Researcher: This site on a DUF2007 domain-containing protein from Gammaproteobacteria mixes positive and negative charges with hydrophobic patches, across both helices and loops. How does an antibody Fv cover the greasy parts while satisfying the charges beside them?

The target sequence: MLELYQAADRVEAQMLKDHLQQKGIETVIVGDHLSGAVGELPANIFPTLWVLEDRDLALAKRLTEAFFDRPPVSGEAWQCRVCGESIDAGFDICWNCGSPNPKENE

The starting design: VH: QVQLQQWGAGLLKPSETLSLTCAVYGGSFRYALWSWIRQPPGKGLEWIGEILHSGTTYYNPSLKSRVTMSVDTSKNQFSLKVSSVTAADTAVYFCARALVFIPGPDVWGKGTTVTVSS VL: QSVLTQPPSASGTPGQRVSISCSGSSSNIGRYQVWWYQQLPGTAPKLLIFDNNQRPSGVPDRFSGSKSGTSASLAISGLRSEDEADYYCAADDSSLEADVFGTGTKVTVL

Modeller: The structures and binding outcomes here all come from computation, not measurement. Numbering is sequential along each chain rather than by an antibody scheme. Binder residues are labelled heavy or light, and all others belong to the target. Each trial modifies the best design so far, the reference, and is compared with it.

Researcher: The first trial is heavy L33R, in CDR-H1, where the leucine rests against target Ala66. What happens?

Modeller: Predicted affinity is higher, and this becomes the reference. Arginine keeps the Ala66 contact, and heavy Tyr31 gains a backbone hydrogen bond with Asp69, although contacts with Glu65 and Lys23 drop away elsewhere. The new charge sits near Arg62, which should repel it, so the contacts explain the gain only in part.

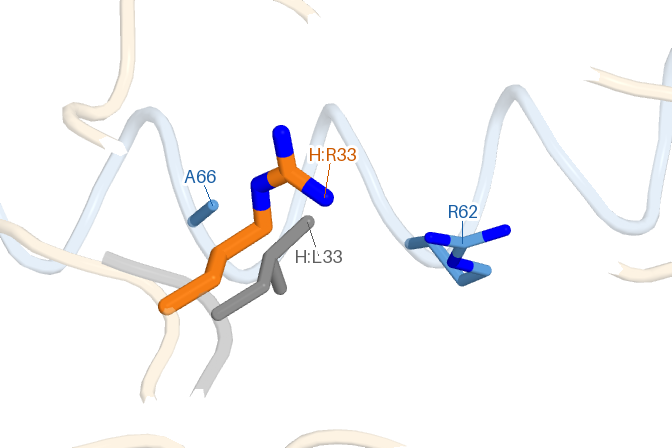
Heavy L33R beside Arg62 and Ala66, with the old side chain gray, the new one orange and target residues blue. Each close-up shows one of several predicted models, with close polar atoms joined by dashes; the text goes by what most predictions agree on, which may be fewer bonds.

Researcher: What about heavy F101I with light E97Y? The phenylalanine touches His19 and Phe67 and bonds to Lys23 through its backbone, while the glutamate lies against Ala58.

Modeller: The pair underperforms in silico and is dropped. Isoleucine keeps the backbone bond but trades His19 and Phe67 for Trp95, and tyrosine still meets Ala58. A beta-branched side chain may fit this patch less well, but either mutation could be responsible.

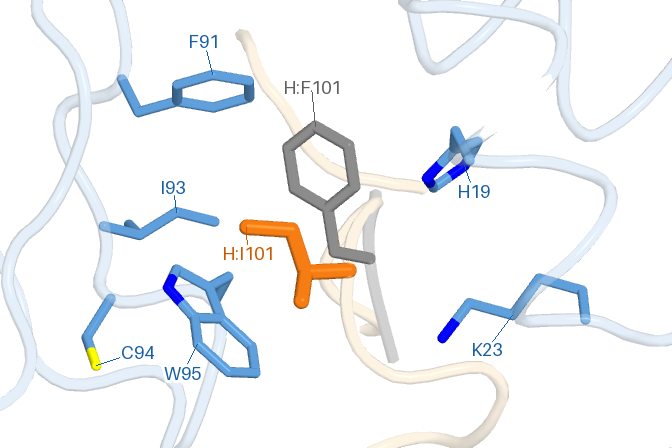
Heavy F101I, overlaid near target His19, Lys23 and Trp95.

Researcher: Heavy Arg33 touches Ala66 and sits close to Arg62. How does heavy R33Y fare?

Modeller: It is a predicted loss, so arginine stays. Tyrosine keeps Ala66 and hydrogen-bonds to the Arg62 backbone, but heavy Tyr31 loses its bond to Asp69 and heavy Leu52 leaves Ala66. In this reference, those neighbouring losses may outweigh the relief from repulsion.

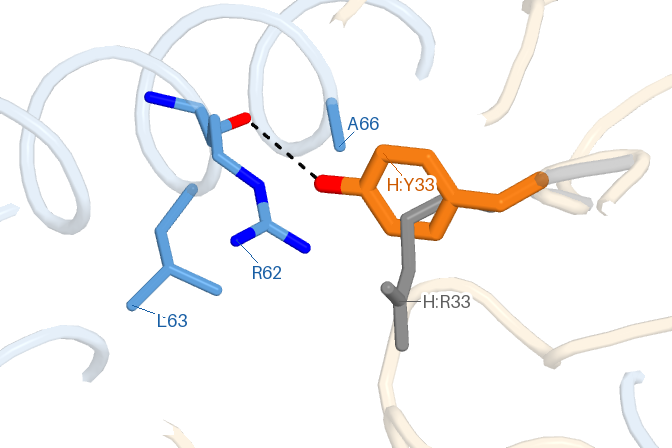
Heavy R33Y, overlaid beside target Arg62, Leu63 and Ala66.

Researcher: And heavy L52R, in CDR-H2, where leucine covers Glu65 and Ala66?

Modeller: Predicted affinity is lower, and the leucine is retained. Arginine touches the same residues without forming a salt bridge to Glu65, and the bond from heavy Tyr31 to Asp69 disappears. It probably pays for partly burying a charge and gets little back.

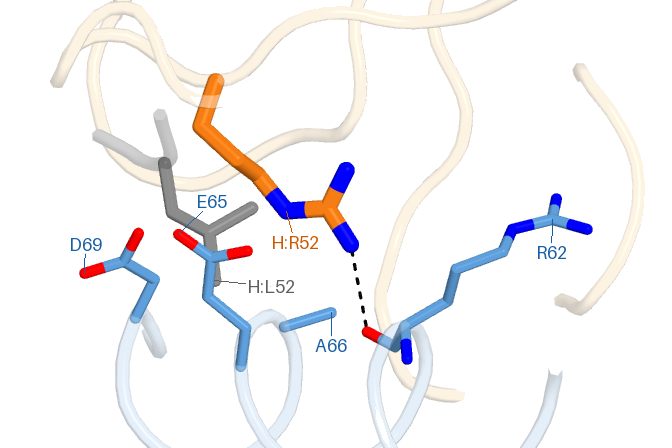
Heavy L52R with target Arg62, Glu65, Ala66 and Asp69.

Researcher: Heavy Glu50 forms a salt bridge with Arg62, and heavy Tyr58 lies along Arg62 and Glu65. What do heavy E50F and Y58E do together?

Modeller: They bring a large predicted loss and are discarded. The variant cannot be placed reliably on the target, so its contacts are unknown. Plausibly, Arg62 loses a charge partner and an aromatic cover while the new glutamate approaches acidic Glu65, but these effects cannot be separated.

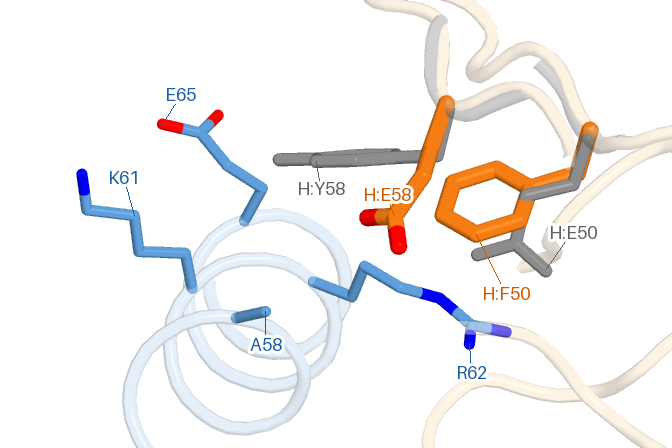
Heavy E50F and Y58E, laid onto the reference pose near target Lys61, Arg62 and Glu65.

Researcher: What about heavy F101L alone, at the CDR-H3 position that meets His19, Phe67 and Lys23?

Modeller: Predicted affinity is about the same, so the reference stands. Leucine keeps His19 and the backbone bond to Lys23, though the Phe67 contact goes, as does the bond from heavy Tyr31 to Asp69. An aromatic ring seems dispensable here, and losing that Asp69 bond is evidently not always costly.

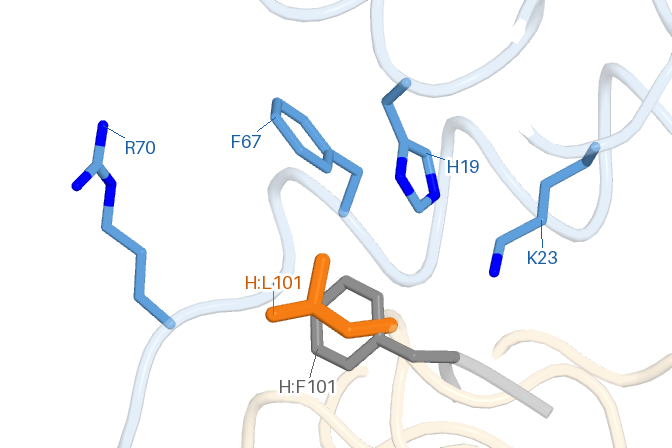
Heavy F101L with target His19, Lys23, Phe67 and Arg70.

Researcher: Heavy Arg30 only grazes Asp69 and Arg70, and heavy Pro103 hardly reaches Lys23. What comes of heavy R30K with P103G?

Modeller: The pair is predicted to stabilize the complex, and both enter the reference. Lysine settles against Pro71, while glycine stays marginal to Lys23. Heavy Ile102 gains a backbone bond to Lys23 and light Asp51 bonds to Gln22, although heavy Phe101 leaves His19 and heavy Tyr31 loses its Asp69 bond. Glycine may let CDR-H3 relax toward the target, but neither mutation can take the credit alone.

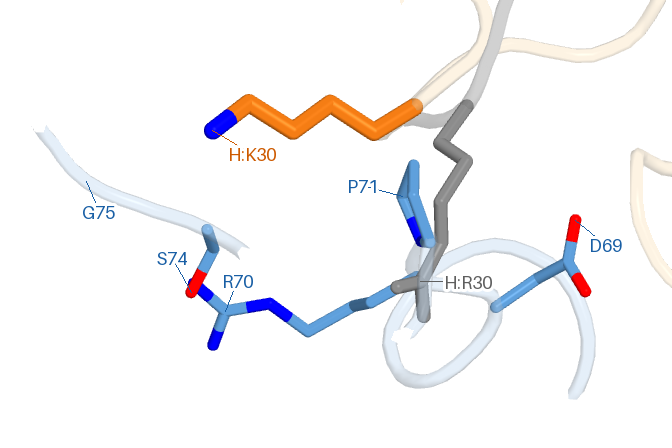
Heavy R30K, overlaid near target Asp69, Arg70 and Pro71.

Researcher: In CDR-L1, light Arg31 forms a salt bridge with Asp56 and touches Glu53 and the like-charged Arg55. How does light R31Y compare?

Modeller: It is a poorer predicted binder and is set aside. Tyrosine lies against Arg55 and hydrogen-bonds to it, but engages neither acidic residue. The salt bridge is probably worth more than the nearby repulsion costs.

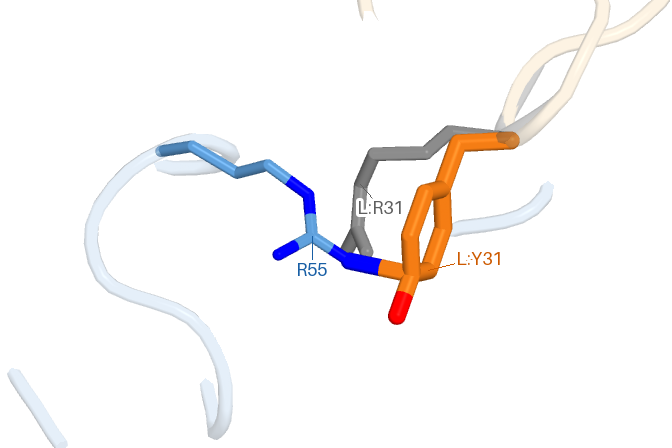
Light R31Y, overlaid beside target Arg55.

Researcher: Take heavy Y58F with light D51A. The tyrosine leans on Arg62, and the aspartate has a salt bridge to Lys23 and a hydrogen bond to Gln22.

Modeller: The variant is level with the reference in silico and is not adopted. Phenylalanine spreads over Lys61, Arg62 and Glu65. Alanine makes no lasting contact, and heavy Ile102 loses its bond to Lys23. Either broader packing offsets the polar losses, or those bonds add little over solvation by water.

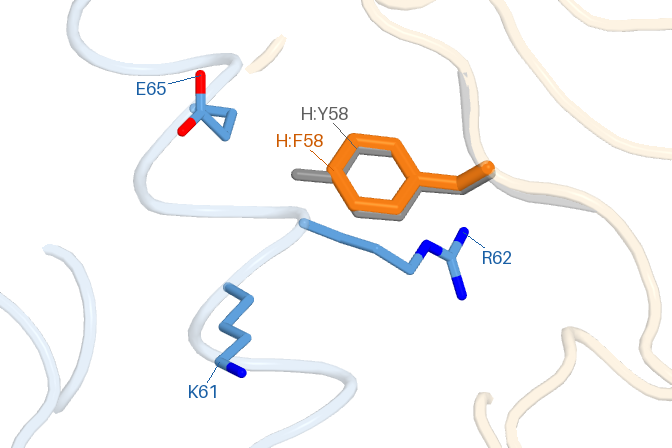
Heavy Y58F, overlaid near target Lys61, Arg62 and Glu65.

Researcher: Light Gln33 bonds to the Gln22 backbone and touches Lys23. What does light Q33N do?

Modeller: It leaves predicted affinity essentially unchanged, and glutamine remains. Asparagine makes the same contacts, suggesting that either length of amide can reach.

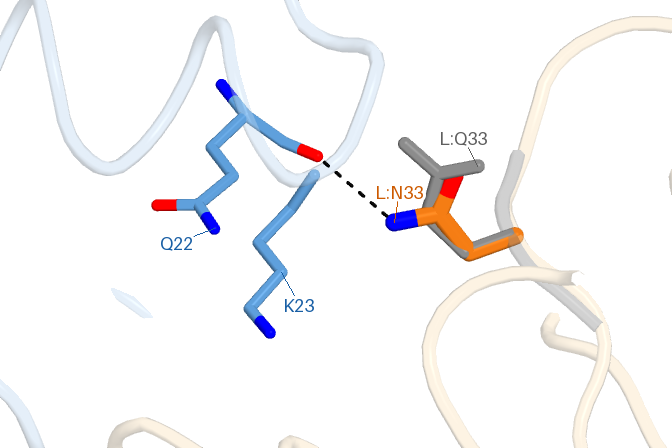
Light Q33N, overlaid beside target Gln22 and Lys23.

Researcher: In CDR-L3, light Asp92 touches Leu59 and forms a salt bridge with Arg62. What about light D92Y?

Modeller: It outperforms the reference in silico and replaces it. Tyrosine gives up the salt bridge and stays on Leu59. Elsewhere, heavy Thr56 meets Glu65, heavy Tyr58 bonds to the Lys61 backbone, and heavy Phe101 reaches Asn96. A ring probably suits hydrophobic Leu59 better than a carboxylate does, and Arg62 still has heavy Glu50 and light Asp99 as partners.

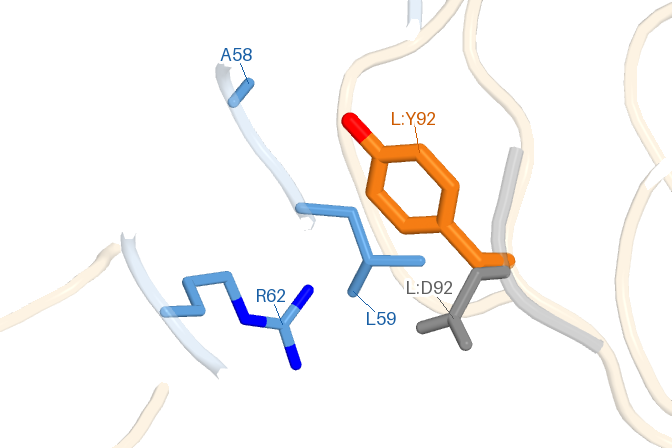
Light D92Y, overlaid near target Ala58, Leu59 and Arg62.

Researcher: Heavy Tyr31 now sits among Pro71, Phe91 and Ile93, its backbone bonded to that of Asp69. And heavy Y31F?

Modeller: There is no clear predicted change, so tyrosine stays. Phenylalanine keeps the backbone bond and Phe91, exchanging the other contacts for Phe67 and Arg70. The hydroxyl appears to contribute little.

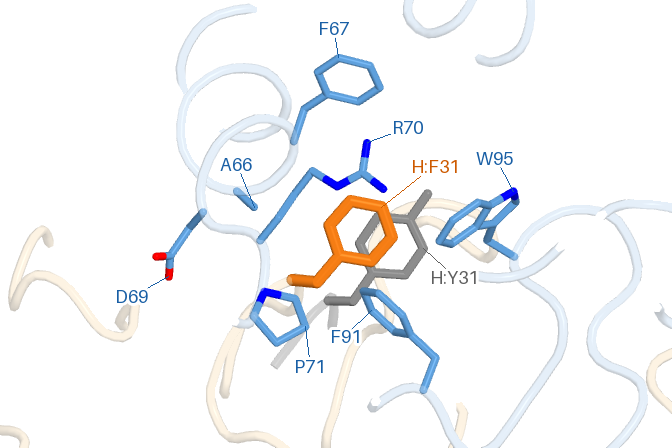
Heavy Y31F among target Phe67, Asp69, Arg70, Pro71 and Phe91.

Researcher: How does heavy R33Y fare in the present reference, where arginine still touches Ala66 near Arg62?

Modeller: This time predicted affinity holds about steady, and the reference is unchanged. Tyrosine again meets Ala66 and bonds to the Arg62 backbone, now also packing against that residue. Heavy Leu52 keeps its Ala66 contact, while other contacts reshuffle. The cost of this mutation seems to depend on its surroundings, though no single intervening change can be identified as the cause.

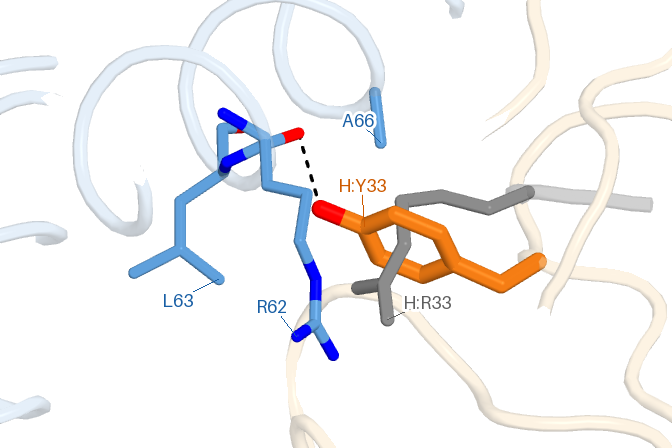
Heavy R33Y with target Arg62, Leu63 and Ala66.

Researcher: And light Q33N in this reference, with the glutamine still on Gln22 and Lys23?

Modeller: It is again neutral in silico and is not carried forward. Asparagine preserves both contacts. Heavy His53 gains a hydrogen bond to Asp69 while light Asp51 loses its own to Gln22, changes that may be minor or may cancel.

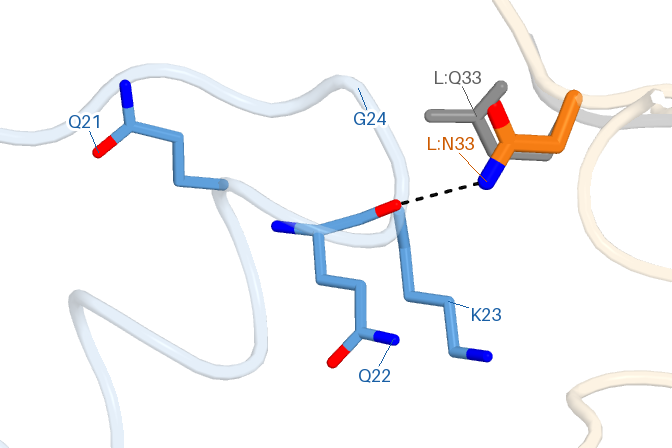
Light Q33N with target Gln21, Gln22, Lys23 and Gly24.

Researcher: Consider heavy E50W with heavy L99S. The glutamate pairs with Arg62, and the leucine touches Ile93.

Modeller: They are predicted to destabilize the complex severely, and neither is kept. Tryptophan lies against Arg62 without balancing its charge, heavy Trp47 loses contact with it, and serine finds no consistent partner. Both trials that replace heavy Glu50 fare very poorly, which points to its salt bridge. Each includes another mutation, however, and here the lost Ile93 contact may matter too.

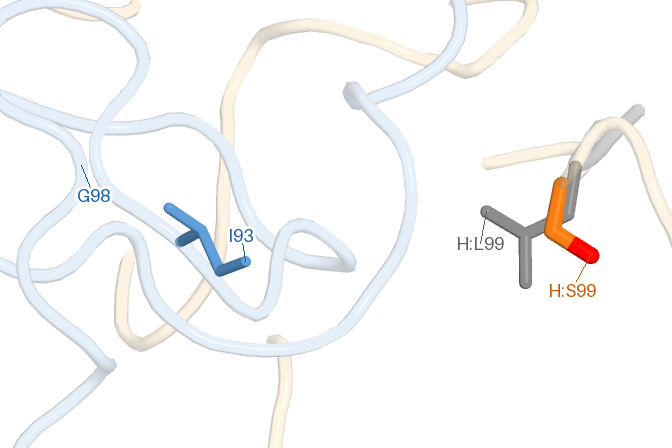
Heavy L99S with target Ile93 and Gly98.

Researcher: What about light R31K with light Q33K? The arginine pairs with Asp56 and touches Glu53 and Arg55, while the glutamine bonds to Gln22 and rests on Lys23.

Modeller: Predicted binding is comparable, and the reference stands. Light Lys31 keeps the Asp56 salt bridge and adds a bond to the Gly24 backbone. Light Lys33 still touches Lys23 but loses the Gln22 bond. Set beside light R31Y, this suggests that positive charge matters more at light position 31 than which residue supplies it.

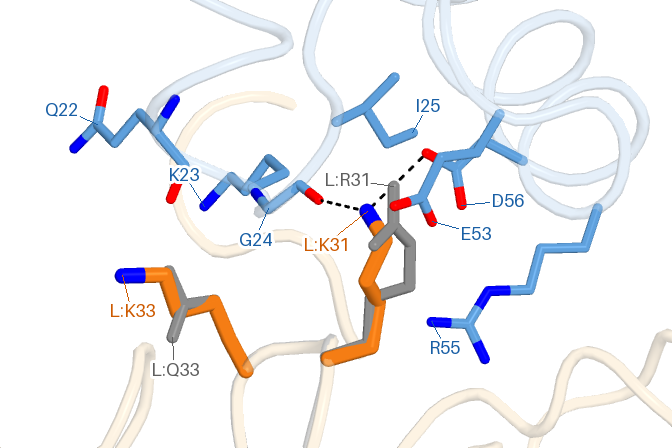
Light R31K and Q33K, overlaid near target Gln22, Lys23, Gly24, Arg55 and Asp56.

Researcher: Heavy Val100 contacts Ala66 and Phe67. What does heavy V100W do?

Modeller: It gives neither a clear predicted gain nor a loss, so valine remains. Tryptophan also reaches His19 and Arg70, but the binder shifts and gives up contacts at Pro71, Asp69 and Asn96 while forming others. The extra bulk apparently redistributes the interface without improving it.

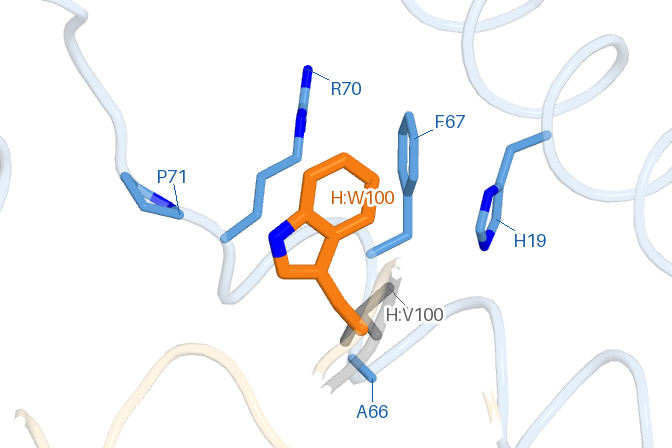
Heavy V100W, overlaid near target His19, Ala66, Phe67 and Arg70.

Researcher: Heavy Ile102 bonds to Lys23 through its backbone. How does heavy I102H compare?

Modeller: Predicted affinity is far lower, and isoleucine stays. Histidine has no stable contact, the binder moves, and heavy-chain contacts with Pro71, Asp69 and Trp95 are lost. The backbone bond alone is an unlikely explanation, since it also vanishes in a neutral trial. Isoleucine may instead support the shape of CDR-H3 in a way that a polar ring cannot.

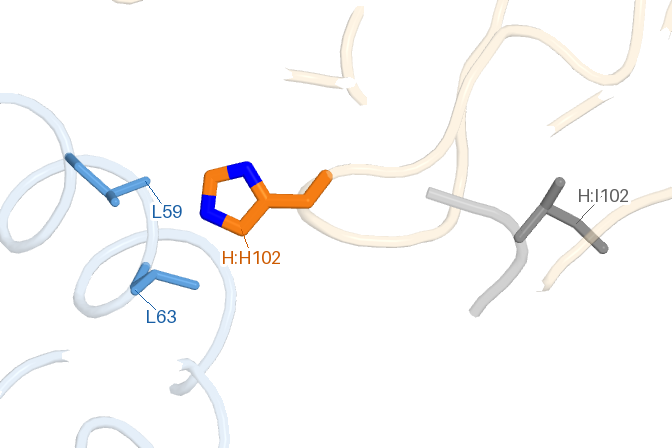
Heavy I102H, overlaid near target Leu59 and Leu63.

Researcher: Which design is best overall?

Modeller: The one carrying heavy R30K, L33R and P103G with light D92Y. It is a far better predicted binder than the start, and its interface is modelled with confidence.

Its sequence: VH: QVQLQQWGAGLLKPSETLSLTCAVYGGSFKYARWSWIRQPPGKGLEWIGEILHSGTTYYNPSLKSRVTMSVDTSKNQFSLKVSSVTAADTAVYFCARALVFIGGPDVWGKGTTVTVSS VL: QSVLTQPPSASGTPGQRVSISCSGSSSNIGRYQVWWYQQLPGTAPKLLIFDNNQRPSGVPDRFSGSKSGTSASLAISGLRSEDEADYYCAAYDSSLEADVFGTGTKVTVL

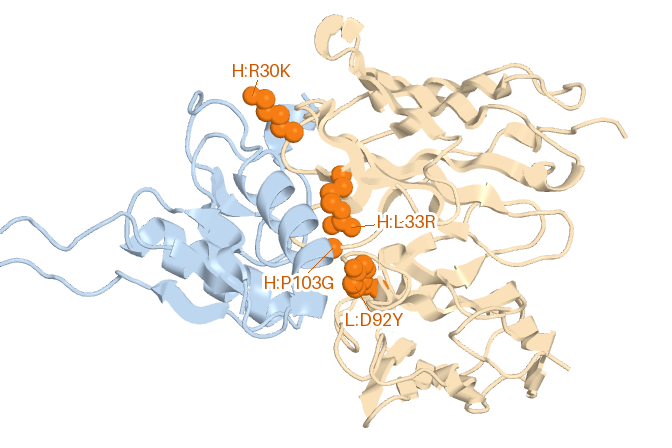
The whole final complex, with the target pale blue, the binder pale orange and side chains that differ from the start as orange spheres.

Researcher: So what does this target want from a binder?

Modeller: The predictions favor acidic partners for Arg62, supplied by heavy Glu50 and light Asp99, and arginine or lysine at light position 31 for Asp56. Between these charges, they prefer tyrosine to aspartate at light position 92, against Leu59. Over Ala66, they favor leucine at heavy position 52 and arginine at heavy position 33, where tyrosine matches it in only one background. They also favor heavy Ile102, and heavy Lys30 together with heavy Gly103.

There is room for either tyrosine or phenylalanine at heavy position 31, more bulk at heavy 100, leucine at heavy 101, and either amide at light 33. The predictions argue against an unpaired charge at heavy 52, losing the positive charge at light 31, histidine at heavy 102 and, on the evidence of paired mutations, an aromatic residue in place of heavy Glu50.